# Fitting a minibinder to Trypanosoma dynein light chain 2B

This site on the putative dynein light chain 2B of Trypanosoma poses a mixed chemical problem. A binder has to satisfy the backbone hydrogen bonds of a strand edge, cover nonpolar side chains on helices and sheet, and accommodate the charges around them.

Target sequence: MEFNASTTNERERRIKSVEEVLLRIAKHEGVVGYLVLNPADGRVMRYSGFSSDERKVKKYADKINGFTALAASTIRTIDWKDDLTFLRMGLGLTEILIAPDVNKQYVLIVVQEIRS

Starting 84-residue binder: QDELDGPASREVIARLLARPDRGGADPDAERLVRPYREQGPVLLVWLNDDPARQIAFPAGPDPWDLATFRRNLARAVRRWLASQ

Co-folded model of the target and the binder:
């Protein structure tokens, strides 16, 4: 088996892939912005969009971290084997897409406005 | 490493890019949420990264009320499990 060792090149490709994903999300039609949260304390690790309005970003982060934690715990109470892997909130023309990391290292949140 | 390359990130991309002219809406998710959309805010959860385990339910009159959210979520999940 030829190696494809966990080298600097593989790590660089993975990092670039994440950055490319976030760029595509940020450029997607209707996207207001995205957030990456630390689920342990709700701190914003990274964001883009929202007109660079940190107060708005903080408000989304606080509300969504609470919702995500509550949803996950509620589902586990019903069946301990069940994991929340995606939450979508449709609030009129606003869609909030919430993708918790399976290893609980982050939560990715995308807010977009739906066109007719 | 603290990277965002996990399955959840790929899932968001798949949902956003599946229907770019509709803001990336997943057609299966749209079918599930359509019955509730005219009633007001709607929620959908996906369990265990399994496309067959998507559950849609109404959010209630205040979509940001945690108690209502928890109650409606629990009811929806229990009802869904009973129907499987």
């Amino acid at each position: 088996m030829e190696f494809n060792a966990s080298t600097t090149n593989e790590r660089e490709r993975r990092i670039k892939s994440v950055e490319e994903v976030l760029l595509r999300i940020a450029k997607h039609e209707g996207v207001v912005g995205y957030l990456v949260l630390n689920p342990a304390d709700g701190r914003v690790m990274r964001y883009s969009g929202f007109s660079s309005d940190e107060r708005k970003v903080k408000k989304y982060a606080d509300k969504i971290n609470g919702f995500t934690a509550l949803a996950a715990s509620t589902i586990r109470t019903i069946d301990w084997k069940d994991d929340l892997t995606f939450l979508r909130m449709g609030l009129g023309l606003t869609e909030i897409l919430i993708a918790p990391d399976v290893n609980k290292q982050y939560v990715l949140i995308v807010v977009q406005e739906i066109r007719s | 490493q603290d990277e965002l390359d996990g399955p959840a990130s790929r899932e968001v991309i798949a949902r956003l890019l599946a229907r770019p002219d509709r803001g990336g809406a997943d057609p299966d998710a749209e079918r599930l949420v359509r019955p509730y959309r005219e009633q007001g805010p709607v929620l959908l959860v996906w369990l265990n990264d399994d496309p067959a385990r998507q559950i849609a339910f109404p959010a209630g009159p205040d979509p940001w009320d945690l108690a209502t959210f928890r109650r409606n979520l629990a009811r929806a999940v229990r009802r869904w499990l009973a129907s499987q």

All structures and binding outcomes here come from computation, and none has been measured.

## 1. G24F

Binder G24, in helix 1, only grazes target H28. With phenylalanine there, predicted affinity rises over the start. The ring lies against target I25, H28, V31, L97, V110 and Q112, probably covering a largely nonpolar patch that glycine leaves open. Elsewhere, binder R37 gains a salt bridge to target E95. This becomes the working design.

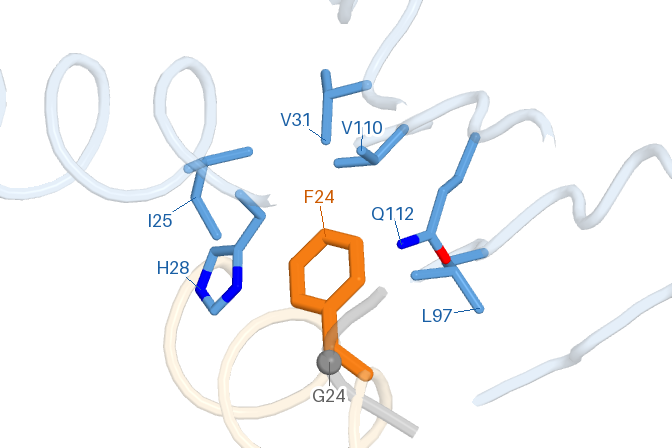
G24F beside target I25, H28, V31, L97, V110 and Q112, with the old residue gray, the new one orange and target residues blue. Here and below, any dashes link polar atoms that lie close in one sampled model; the text follows the consensus of the predictions, so the two can differ.

## 2. P41L

Binder P41 sits in the loop before strand 1, brushing target G90 and L91. Predicted affinity falls sharply with the swap. Leucine makes no closer contact, while binder E30 loses its salt bridge to target R88 and binder W64 loses target M89. Proline's rigidity may help position the neighbouring interface.

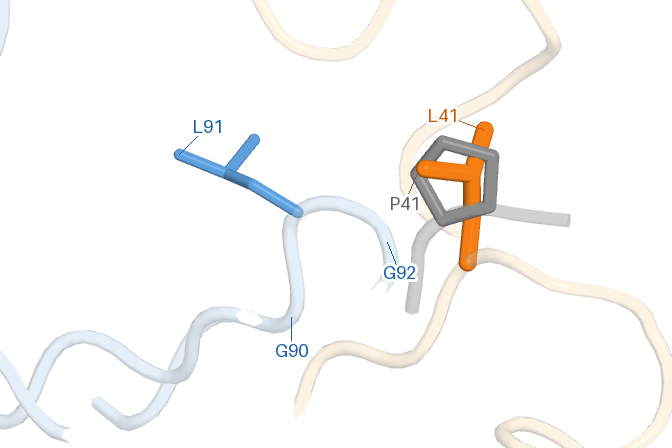
P41L near target G90, L91 and G92.

## 3. N48R

Just after strand 1, binder N48 hydrogen-bonds to target D82 and the backbone of D83. The arginine design is far inferior by the score. It nevertheless keeps the backbone pairing, forms a salt bridge with target D82 and adds hydrogen bonds to K81 and T85. One hydrogen bond to the D83 backbone disappears, suggesting that the short amide fits in a way arginine cannot copy.

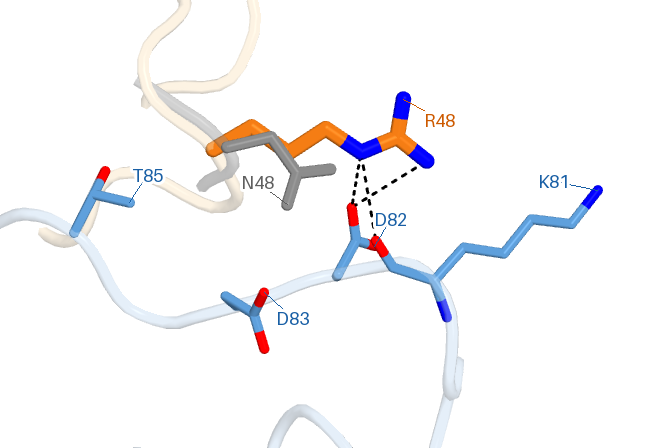
N48R with target K81, D82, D83 and T85.

## 4. L17F

In helix 1, binder L17 rests against target V21, L22 and L108. Predicted affinity is about the same with phenylalanine. The ring keeps those partners and adds I25, but leucine seems to cover this surface adequately, and it stays.

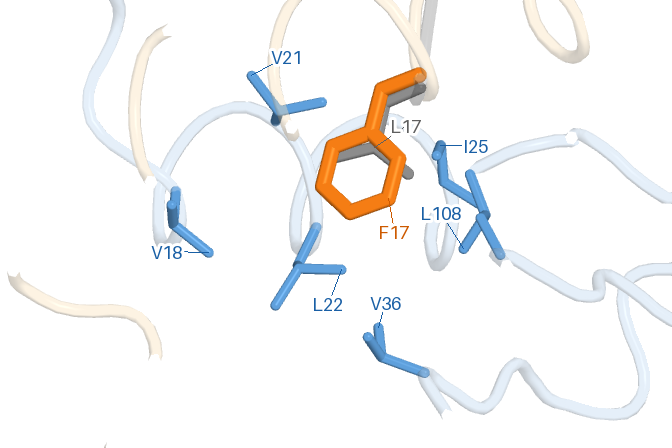
L17F among target V21, L22, I25 and L108.

## 5. D21E/F24L

Both swaps are in helix 1, where binder D21 forms a salt bridge with target R24 and binder F24 covers the patch around target V31 and L97. The pair scores about level with the working design and is not kept. Glutamate preserves the bridge, and leucine still reaches target H28, L97 and Q112. A smaller hydrophobe may suffice, although the swaps could also offset each other.

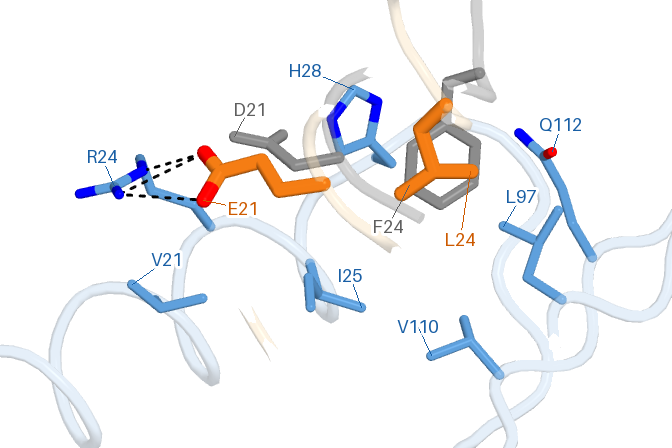
D21E/F24L with target R24, H28, L97 and Q112.

## 6. S9F

Binder S9, early in helix 1, touches and hydrogen-bonds to target Y106. The swap leaves predicted affinity essentially unchanged. Phenylalanine leans on the tyrosine without the hydrogen bond, perhaps trading polar contact for nonpolar contact of similar worth. Serine stays.

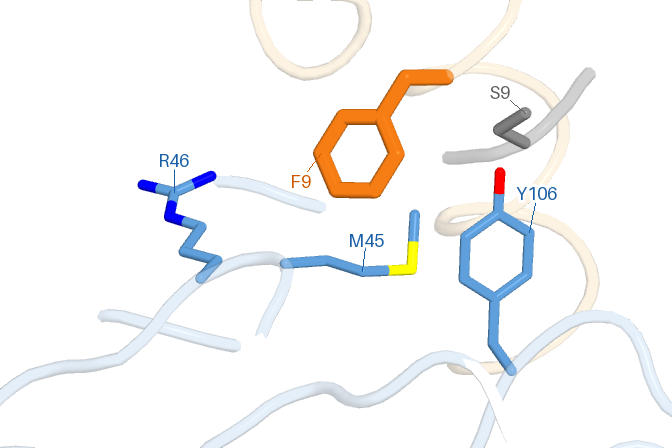
S9F near target M45, R46 and Y106.

## 7. L66D

From helix 3, binder L66 contacts target F67 and L70. Predicted affinity hardly moves with aspartate, which keeps only L70. Burying a charge is usually costly, so this position is probably partly exposed to water. The working design retains leucine.

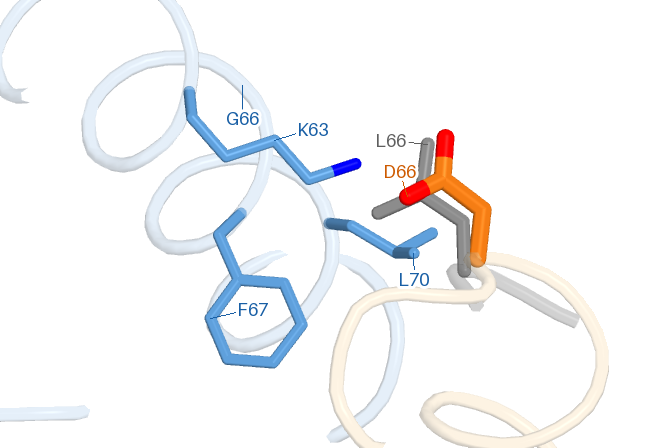
L66D beside target F67 and L70.

## 8. P20I/D21E

Binder P20, in helix 1, lies against target F86, A99 and L108, while its neighbour D21 pairs with target R24. Predicted affinity is higher with the two swaps, and both are carried forward.

Isoleucine contacts target I25, L97, I98, A99, L108 and V110. Glutamate keeps the salt bridge and also touches target V21. Broader nonpolar burial and removal of a proline from a helix are plausible reasons, but neither swap is tested alone, so the credit belongs to the pair.

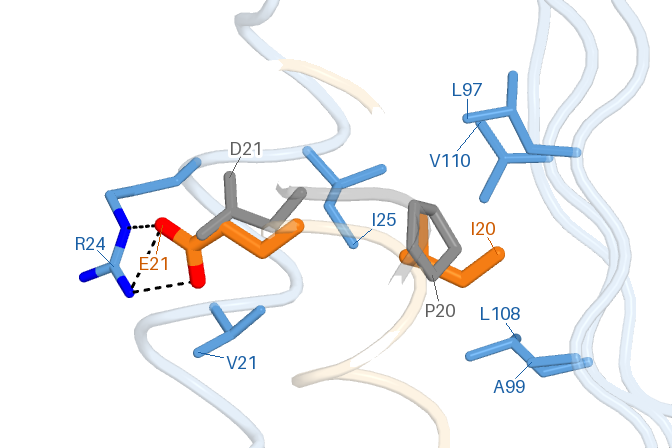
P20I/D21E with target V21, R24, I25, L97, A99, L108 and V110.

## 9. R19M/L47Y

Binder R19, in helix 1, hydrogen-bonds to the backbone of target T85 and P100, and binder L47, in strand 1, touches target I75. This design is inferior by the score. Methionine lies against target T85, F86 and A99 without those hydrogen bonds, while tyrosine keeps I75 and adds D82. Binder E30 also loses its bridge to target R88. The missing polar contacts could explain the drop, though tyrosine's bulk may contribute.

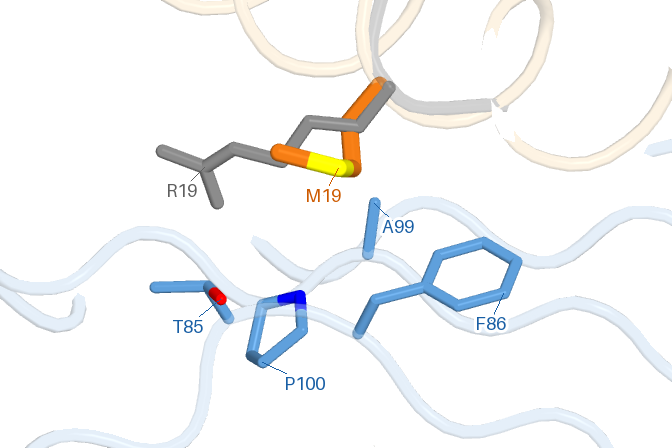
R19M beside target T85, F86, A99 and P100.

## 10. E3K

Near the binder's N-terminus, E3 forms a salt bridge with target R43 and touches M45. Reversing the charge makes little difference to predicted affinity. Lysine finds no lasting partner, which suggests that this loop's contacts contribute little. The swap is not kept.

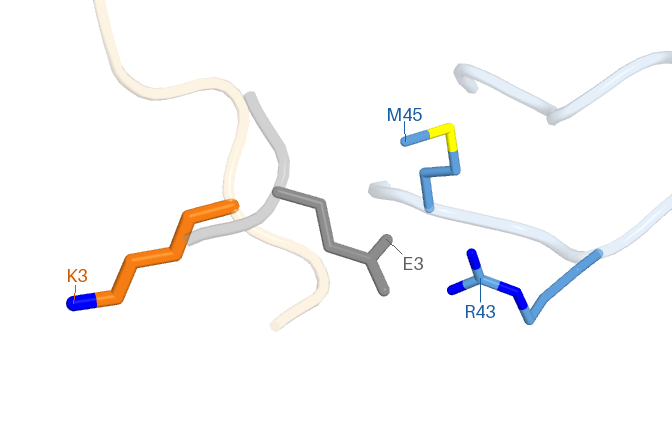
E3K near target R43 and M45.

## 11. D49N

Binder loop residue D49 rests on target T85 and hydrogen-bonds to it through its own backbone. By the score, asparagine is roughly equivalent. Both contacts persist, so the charge appears unimportant. Aspartate remains in the working design.

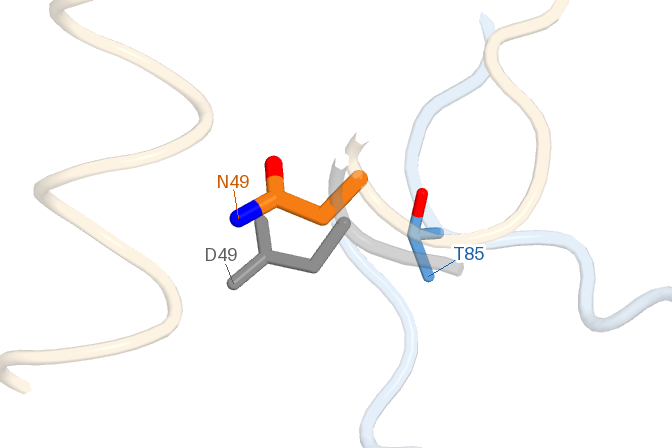
D49N next to target T85.

## 12. L16V/R19H

In helix 1, binder L16 nestles among target A99, D101, Y106 and L108, while binder R19 bonds to the target backbone. Predicted affinity falls when both are swapped. Valine keeps only A99 and L108, and histidine touches target F86 with neither of arginine's hydrogen bonds. Both replacements may be too short, though their effects cannot be separated.

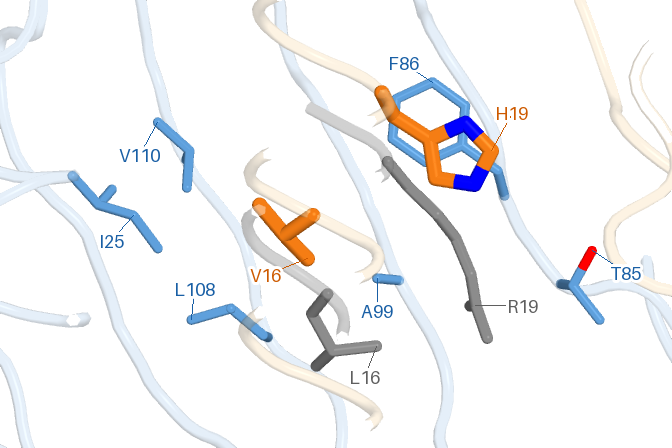
L16V/R19H with target T85, F86, A99 and L108, the old binder overlaid on the new pose.

## 13. A14R

Binder A14, in helix 1, skims target R14 and V18. Predicted affinity holds steady with arginine. The longer side chain makes only glancing contact with target S17 and V18 and probably points mostly into solvent. Alanine stays.

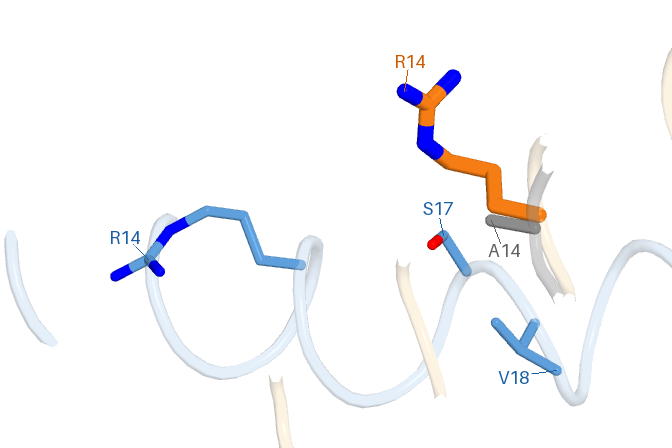
Binder A14R near target R14, S17 and V18.

## 14. P7D

Near the start of helix 1, binder P7 touches target R11. The aspartate design scores much like the working design and is set aside. The new residue contacts target R14, and the salt bridge to target R11 passes from binder E11 to binder D5, possibly an even exchange.

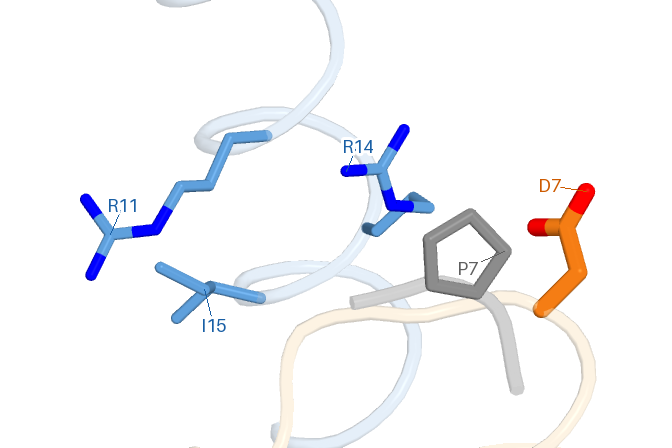
P7D with target R11, R14 and I15.

## 15. E3G/L16Y

These swaps replace the binder's loop glutamate that pairs with target R43 and its helix 1 leucine beside target A99 and L108. Predicted affinity is lower. Glycine gives up the salt bridge, while tyrosine hydrogen-bonds to target D101 and the V102 backbone but leaves A99 and L108. Since E3K loses the same bridge without evident cost, the lost nonpolar contact is the likelier cause, though glycine's flexibility could also matter.

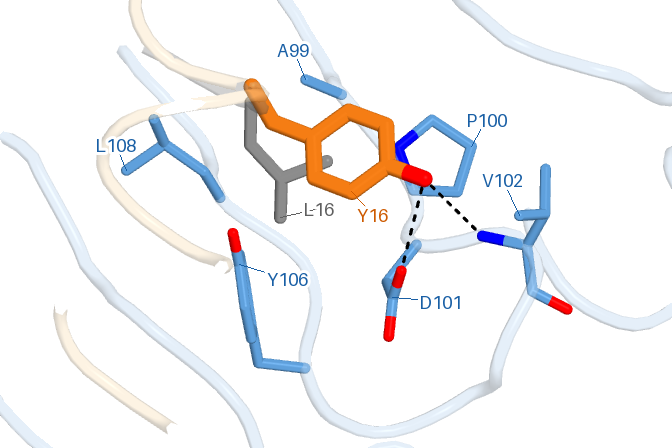
L16Y among target A99, D101, V102, Y106 and L108.

## 16. W46I

In strand 1, binder W46 pairs its backbone with target T85 and F86 and lies against F86. The isoleucine design is superior by the score, and the swap is kept. The contacts are unchanged, so they do not explain the gain. One possibility is that a β-branched residue better supports the strand conformation.

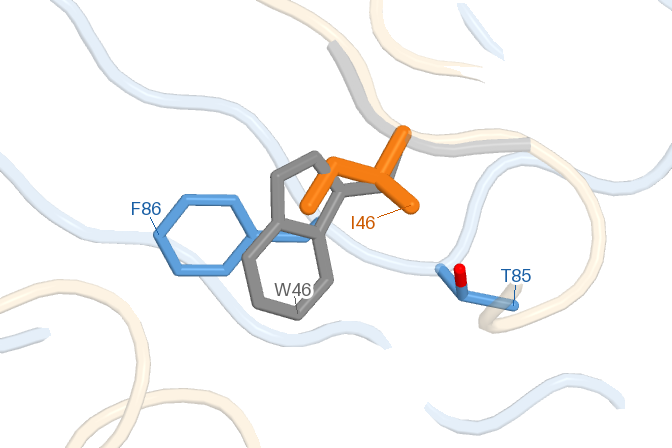
W46I beside target T85 and F86.

## What this target wants from a binder

The best design overall carries P20I/D21E/G24F/W46I, and its predicted affinity is far higher than the start's, with a confidently modelled interface.

Final sequence: QDELDGPASREVIARLLARIERGFADPDAERLVRPYREQGPVLLVILNDDPARQIAFPAGPDPWDLATFRRNLARAVRRWLASQ

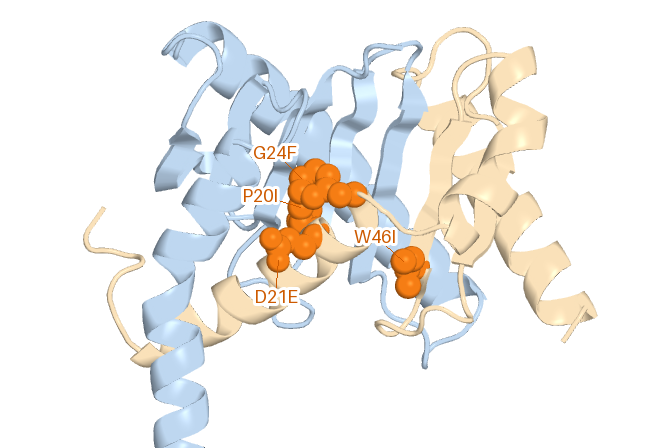
The whole final complex, with the target pale blue, the binder pale orange and side chains that differ from the start as orange spheres.

The predictions favor a nonpolar face on binder helix 1: leucine at 16, leucine or phenylalanine at 17, isoleucine at 20 (tested together with glutamate at 21), and phenylalanine or perhaps leucine at 24. Beside that face, binder R19 reaches the target backbone and binder E21 pairs with target R24.

Binder strand positions 42, 44 and 46 pair with the target's strand edge from T85 to G90, with isoleucine preferred to tryptophan at 46. Binder W64, F69, L73 and V77 cover the target helix from K63 to I78, although no swap tests them.

Above all, the predictions argue against leucine for binder P41 and arginine for binder N48. They also disfavor the paired swaps that replace L16 or R19. The single swaps tried at binder positions 3, 7, 9, 14, 49 and 66 change predicted affinity little, making those the likeliest places to tolerate variation.